Designing a nanobody against an LpdD-like chaperone-like domain

A helical surface that mixes charged and greasy side chains poses a double problem. A binder must cover the nonpolar patches while finding partners for the polar groups it pulls out of water. The site here was such a surface, on an LpdD-like chaperone-like domain-containing protein from Paenibacillus, and the binder was a nanobody (VHH). All structures and binding outcomes here came from computation, and none was measured.

Target sequence: MSSWKVPEQAIQCRVTAIGRDWLIVLTGGDKESDHHIGAISTIYRDLETEEPQVMTQSIPGHKEHLLTEDMAQEAAQVLNGNITIIAGVHFDHLKKEQIAEVVDASWQVFRSTLYKHLNHN

Starting nanobody: DVQLVESGGGSVQAGGSLRLSCAASGRLSSDYVAAWFRQAPGKEREFVVAIFLSDGDTSYADSVKGRFTISVDNAKDTVYLQMNSLKPEDTAVYYCAAIEFPPGSPRGKFYWGLGTQVTVSS

The predicted pose of the binder on its target:
């Protein structure tokens, strides 16, 4: 594993209640002013089958959908209502090992935010 | 894999207390969050409380703050829920959960108990 680590507070996560539903926004990057949304996933229950369904929209060239899809499914295990995950996490010029560190840091921030703020349920 | 077994549920009158226990079959290391959820008849399962085993930080649902306390006995791999000042609205099946966050995993692994019934009569 690379010795490089994601800088402290370079990735942020916010959880917002919208009535019964939830908006979760994950942002991060080298320059806070340059954060850009790369993907959005919404998880909801199908009205007829009651099975969870995930809808995802990604911006071409972005891979945040790999995070938002899985994060939506995890959030749905602990939150009720429809859940939308928006992610824009981008660091310039990363090597392969550094991309893995960004993914791990993104999950750590997401989980810390999600489970520490469930009191808004 | 971790198996969770709840105990300590029962019937109590309003204002009373109960202590729930959740025994884990495996080691609850610092990589876990332990939590309690509850589900009343005809309602969705709802969050009650969580504790991060990494640092002991806790999060309580607003409806139980000041009345319920989560704790962990690391030597016994057991999670407790002390429930005081119980109200009829607390009537539910209470589920213990453990959420493991393994390094490099895209999602946490959830382990759920089978639940224990708590009934609070007025």
């Amino acid at each position: 594993m690379s010795s490089w680590k994601v800088p402290e507070q370079a990735i942020q996560c916010r959880v917002t209640a919208i009535g019964r539903d939830w908006l979760i926004v994950l942002t991060g990057g080298d320059k806070e002013s340059d954060h850009h949304i790369g993907a959005i996933s919404t998880i909801y229950r199908d009205l007829e089958t009651e099975e969870p369904q995930v809808m995802t929209q990604s911006i071409p060239g972005h891979k945040e959908h790999l995070l938002t899809e899985d994060m939506a499914q995890e959030a749905a295990q602990v939150l009720n209502g429809n859940i939308t995950i928006i992610a824009g996490v981008h660091f310039d010029h990363l090597k392969k090992e550094q991309i893995a560190e960004v993914v791990d840091a993104s999950w750590q921030v997401f989980r810390s935010t999600l489970y520490k703020h469930l009191n808004h349920n | 894999d971790v198996q969770l077994v709840e105990s300590g549920g029962g019937s109590v009158q309003a204002g009373g207390s109960l202590r729930l226990s959740c025994a884990a079959s495996g080691r609850l290391s610092s990589d876990y969050v332990a939590a309690w959820f509850r589900q009343a008849p005809g309602k969705e399962r709802e969050f009650v409380v969580a504790i991060f085993l990494s640092d002991g930080d806790t999060s309580y649902a607003d409806s139980v703050k000041g009345r319920f306390t989560i704790s962990v006995d690391n030597a016994k791999d057991t999670v407790y829920l002390q429930m005081n000042s119980l109200k009829p609205e607390d009537t539910a099946v209470y589920y213990c959960a453990a959420i493991e966050f393994p390094p490099g995993s895209p999602r946490g692994k959830f382990y759920w108990g089978l639940g224990t019934q708590v009934t609070v009569s007025s």

Residues are numbered sequentially along each chain, without an antibody numbering scheme. In the starting model, the binder's framework met target Q77, V78 and N80, its CDR2 loop lay near target Y115 and K116, and its CDR3 loop reached across target D70, E74, W107 and R111. Each candidate carried one binder edit and was compared with the current lead, initially the starting design.

1. Upon F52K in CDR2, the complex was predicted to form far less readily. The binder's F52 had rested against target S112, Y115 and K116, whereas the lysine variant could not be placed reliably. Trading a ring for a positive charge beside K116 plausibly cost nonpolar contact and added repulsion. F52 stayed.

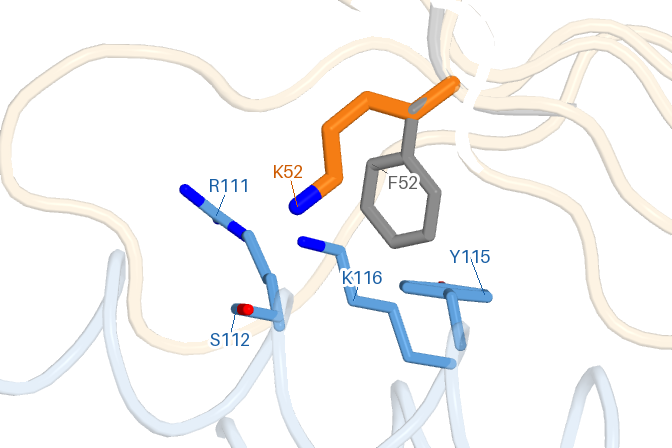
F52K laid onto the earlier design's pose near target S112, Y115 and K116, with the old side chain gray, the new one orange and target residues blue. Here and below, any dashes link polar atoms that lie close in one sampled model; only those that persist from model to model count as bonds in the text.

2. Swapping in R107G in CDR3 left the nanobody a much weaker predicted binder. The arginine had leaned on target D70, and with glycine no dependable binding mode emerged. Losing the side chain, loosening the loop, or both could have been responsible. The edit was dropped.

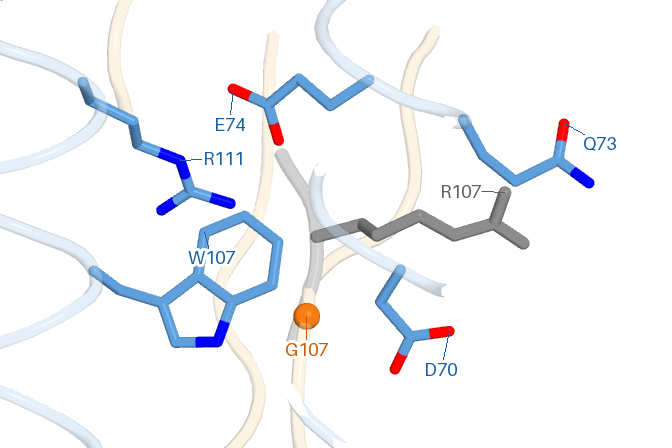
R107G near target D70, Q73, E74, W107 and R111.

3. The computed binding call for F52Y was a large loss. Tyrosine kept the ring that had met target S112, Y115 and K116, yet the model could not settle on a complex. Its hydroxyl may have lacked room or a partner. Together with the lysine result, this suggested that the spot disfavored polar additions, and F52 was retained.

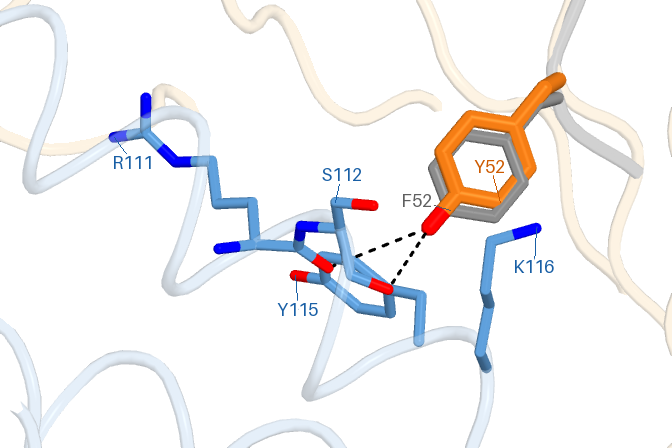
F52Y near target R111, S112, Y115 and K116.

4. G108S, placed in CDR3 of the current lead, shifted predicted binding favorably. Glycine had only grazed target E74 and R111, while serine hydrogen-bonded to both. A hydroxyl can donate to a carboxylate and accept from an arginine, which probably outweighed the loss of contact between binder R107 and target D70. This candidate became the current lead.

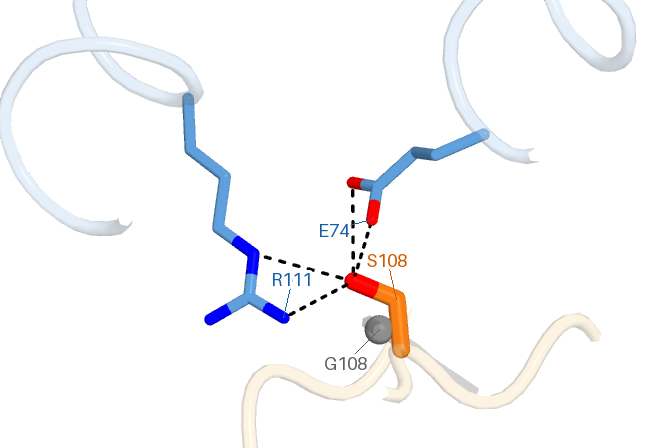
G108S near target E74 and R111.

5. Upon P106K in CDR3, the complex was expected to form more readily. Lysine gave up the proline's contact with target W107 but kept the backbone hydrogen bond to target R111. Binder R107 now lay against target D70 and Q73, and binder S108 gained a backbone hydrogen bond to target E74, although binder D57 lost some contact with target K116. The benefit seemed to come from the loop settling differently without proline. P106K was carried forward.

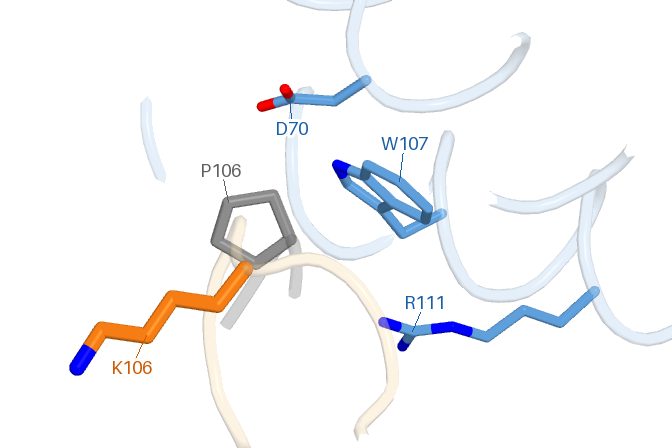
P106K near target D70, W107 and R111.

6. Swapping in R107N left the nanobody about as good a predicted binder. Arginine had touched target D70, Q73 and W107 and formed a salt bridge with D70. Asparagine still touched D70 and W107, and hydrogen-bonded to the D70 backbone instead. The positive charge thus appeared dispensable when another polar contact replaced it. The current lead kept R107.

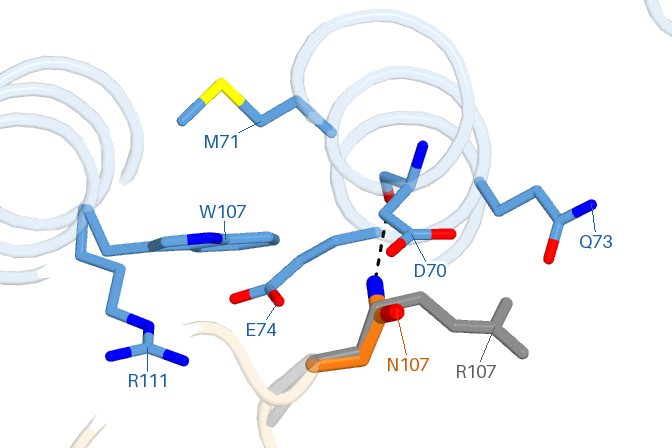
R107N near target D70, Q73, E74 and W107.

7. The modelled binding call for G104L in CDR3 was a loss. Glycine had brushed target D104 and W107, and leucine brushed only D104. Such faint contacts explained little, though the loop may have needed glycine's backbone freedom. The edit was discarded.

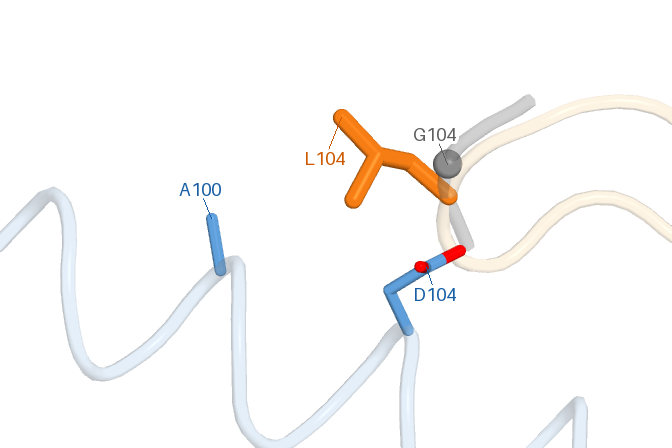
G104L near target A100 and D104.

8. P102N, placed in CDR3 of the current lead, left predicted binding about where it was. Proline had hardly reached target R111, whereas asparagine made a backbone hydrogen bond to it. Further bonds appeared from binder R45 to the target Q77 backbone and from the binder S105 backbone to target W107. Added hydrogen bonds need not pay, since the same groups can bond to water in the unbound proteins. The edit was not kept.

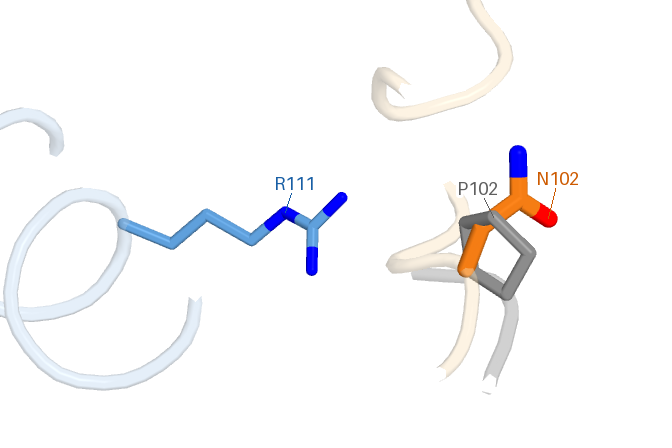
P102N near target R111.

9. Upon G104K, the complex was computed to form much less readily. A lysine might have paired with target D104, which the glycine had skimmed, but no trustworthy arrangement was found. Both a greasy and a charged replacement had now fared worse, consistent with a backbone or space requirement for glycine. Binder G104 stayed.

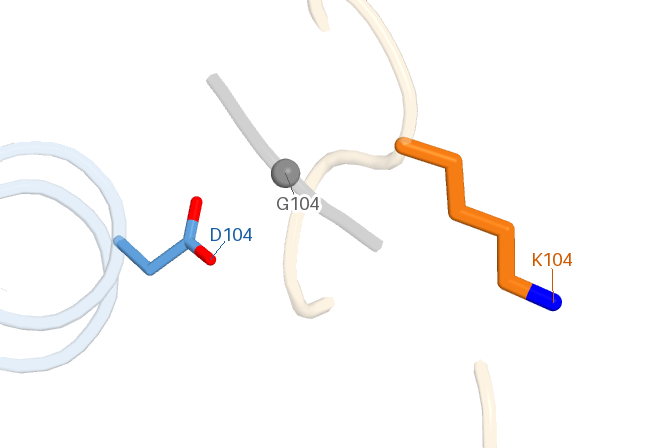
G104K near target D104.

10. Swapping in I99M in CDR3 gave a far weaker predicted binder. Isoleucine had pressed against target Y115, and the methionine variant's placement was uncertain. Both side chains are nonpolar, so the short, branched shape of isoleucine was probably what suited the space. I99 was retained.

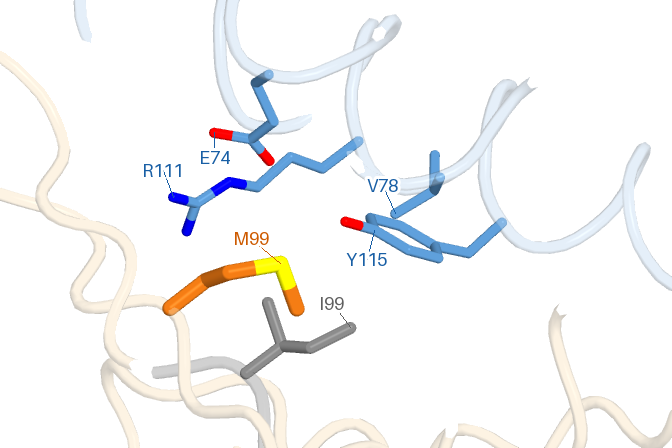
I99M near target E74, V78, R111 and Y115.

11. The predicted binding call for F110V in CDR3 was a large loss. Phenylalanine had spanned target E74, Q77 and V78, but valine reached only Q77. Binder R107 also lost its close fit against target D70, while binder P102 gained a backbone hydrogen bond to target R111. Valine was apparently too small to cover this stretch of helix, and the edit was dropped.

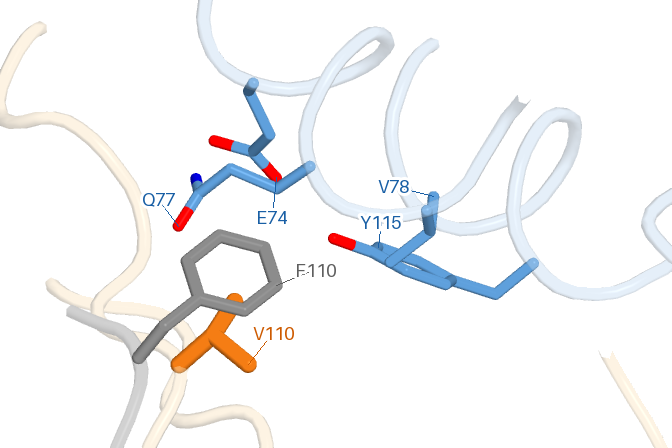
F110V near target E74, Q77 and V78.

12. S108D, placed in the current lead, shifted computed binding very unfavorably. Serine had bonded to target E74 and R111, and the aspartate variant yielded no reliable complex. A carboxylate could suit R111, but it would likely repel E74 and could not donate a hydrogen bond to it. S108 stayed.

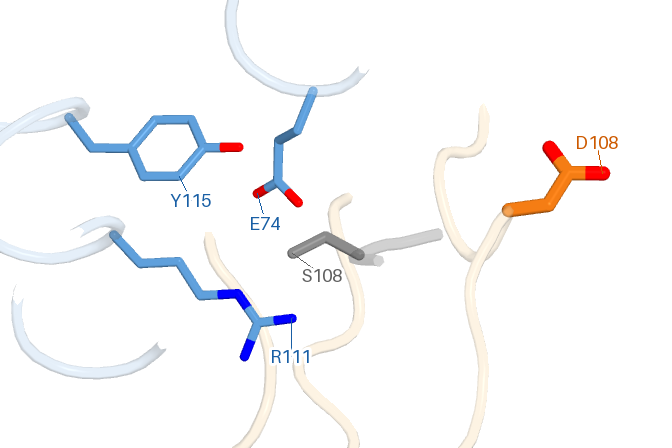
S108D laid onto the earlier design's pose near target E74, R111 and Y115.

13. Upon F101K in CDR3, the complex was predicted to form less readily. The ring had contacted target R111 and Y115, while lysine retained only R111, a like charge. Binder I99 also came away from Y115, although binder R45 gained a hydrogen bond to the target Q77 backbone. Uncovering the tyrosine was a likely cost, and the current lead kept F101.

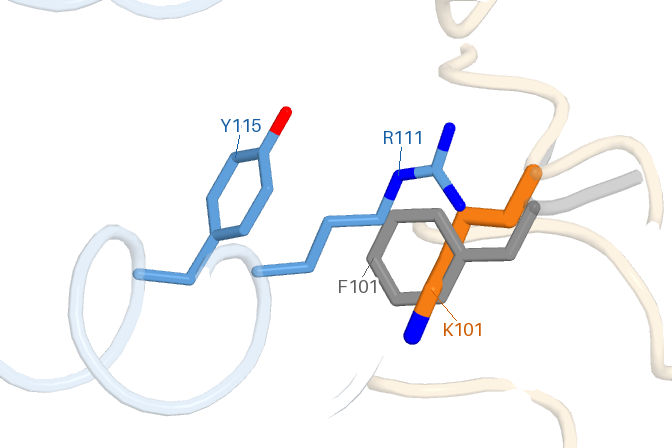
F101K near target R111 and Y115.

14. Swapping in S108R left the nanobody a far weaker binder in the prediction. Serine's bonds to target E74 and R111 gave way to a complex that could not be modelled with confidence. Arginine could complement E74, but would probably crowd and repel R111. With either charge disfavored, a small neutral hydroxyl seemed best suited to this pair, and S108 remained.

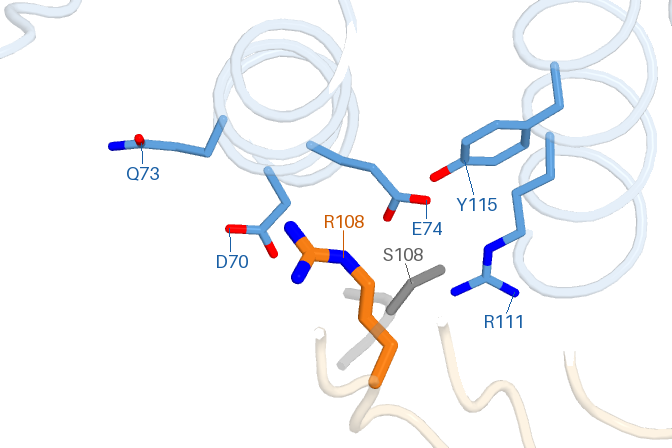
S108R laid onto the earlier design's pose near target E74, R111 and Y115.

15. The computed binding call for S59G in CDR2 was a gain. Serine had hydrogen-bonded to the backbone of target Y115, whereas glycine only lightly met Y115 and K116. Meanwhile, binder framework residue F47 gained contact with target V78 and Y115. Removing the side chain may have let the surfaces close, exchanging a hydrogen bond for more valuable nonpolar contact. This candidate became the current lead.

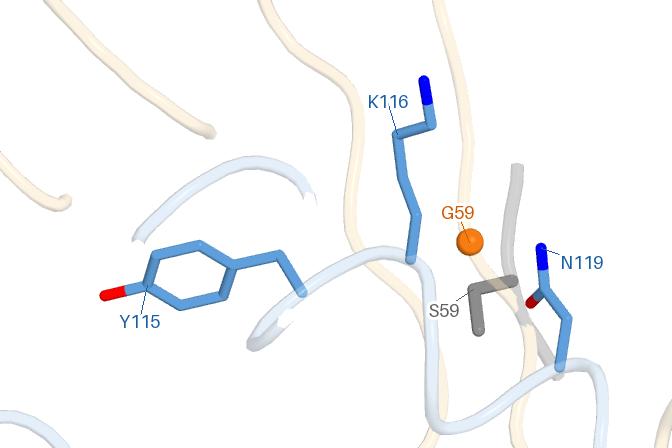
S59G near target Y115, K116 and N119.

16. R107Y, placed in the current lead, shifted predicted binding unfavorably. Tyrosine still lay against target D70 and Q73 but made no salt bridge. Binder F47 also lost target Y115, and binder F110 lost target E74. Since asparagine had managed without the charge, the likelier faults were the missing substitute hydrogen bond and a rigid ring disturbing the wider fit. R107 stayed.

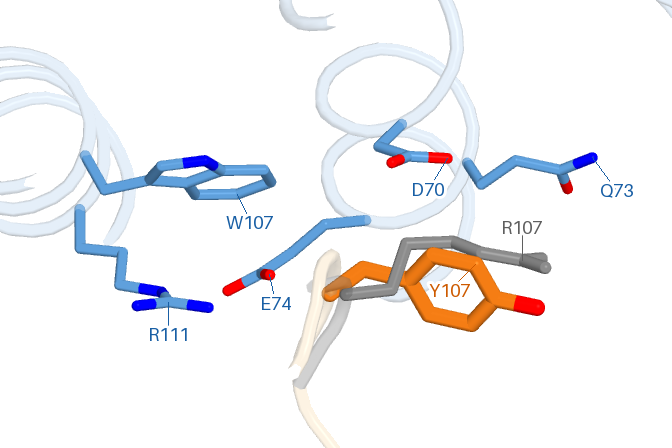
R107Y near target D70, Q73 and E74.

17. Upon K106R, the complex was expected to form about as readily. Lysine had made a backbone hydrogen bond to target R111, while arginine only skirted target L66, D70, W107 and R111. The tie fitted the idea that escaping proline mattered more than the particular basic side chain. The current lead kept K106.

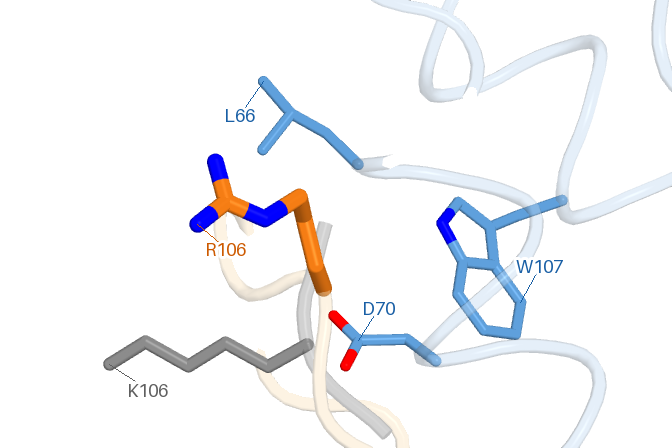
K106R near target L66, D70 and W107.

The best design overall combined G108S, P106K and S59G. It was predicted to bind far better than the starting nanobody, and its interface was modelled with confidence.

Final nanobody: DVQLVESGGGSVQAGGSLRLSCAASGRLSSDYVAAWFRQAPGKEREFVVAIFLSDGDTGYADSVKGRFTISVDNAKDTVYLQMNSLKPEDTAVYYCAAIEFPPGSKRSKFYWGLGTQVTVSS

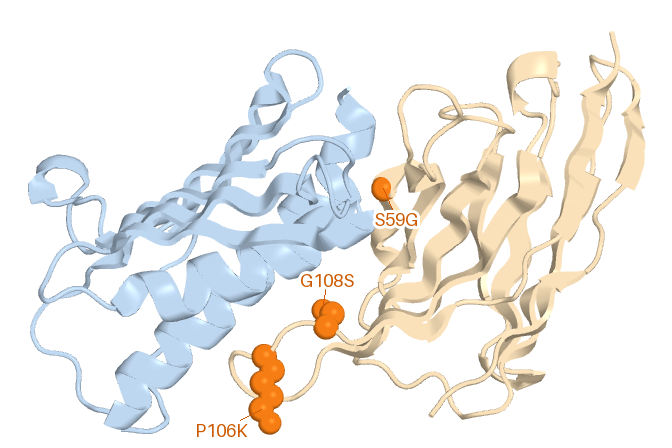
The whole final complex, with the target pale blue, the binder pale orange and the side chains that differ from the start as orange spheres.

For this target, the predictions favored well-fitted nonpolar cover over its Y115 and V78. Binder F52, I99 and F101 surrounded Y115, F110 covered V78 and its neighbors, and F47 reached both, apparently helped by glycine at 59. The polar positions called for a small hydroxyl at binder 108 between target E74 and R111, and arginine or asparagine at binder 107 facing target D70. Lysine at binder 106 was preferred to proline, with arginine serving about equally. The final model also held a salt bridge from binder D57 to target K116 and hydrogen bonds from binder R45 to target Q77 and N80, though neither binder position was varied.

The predictions argued against lysine at binder 52 or 101, either charge at 108, a smaller side chain at 110, glycine or tyrosine at 107, and bulk at 104. Even the conservative edits F52Y and I99M were strongly disfavored, suggesting that around target Y115 exact shape mattered as much as chemical class.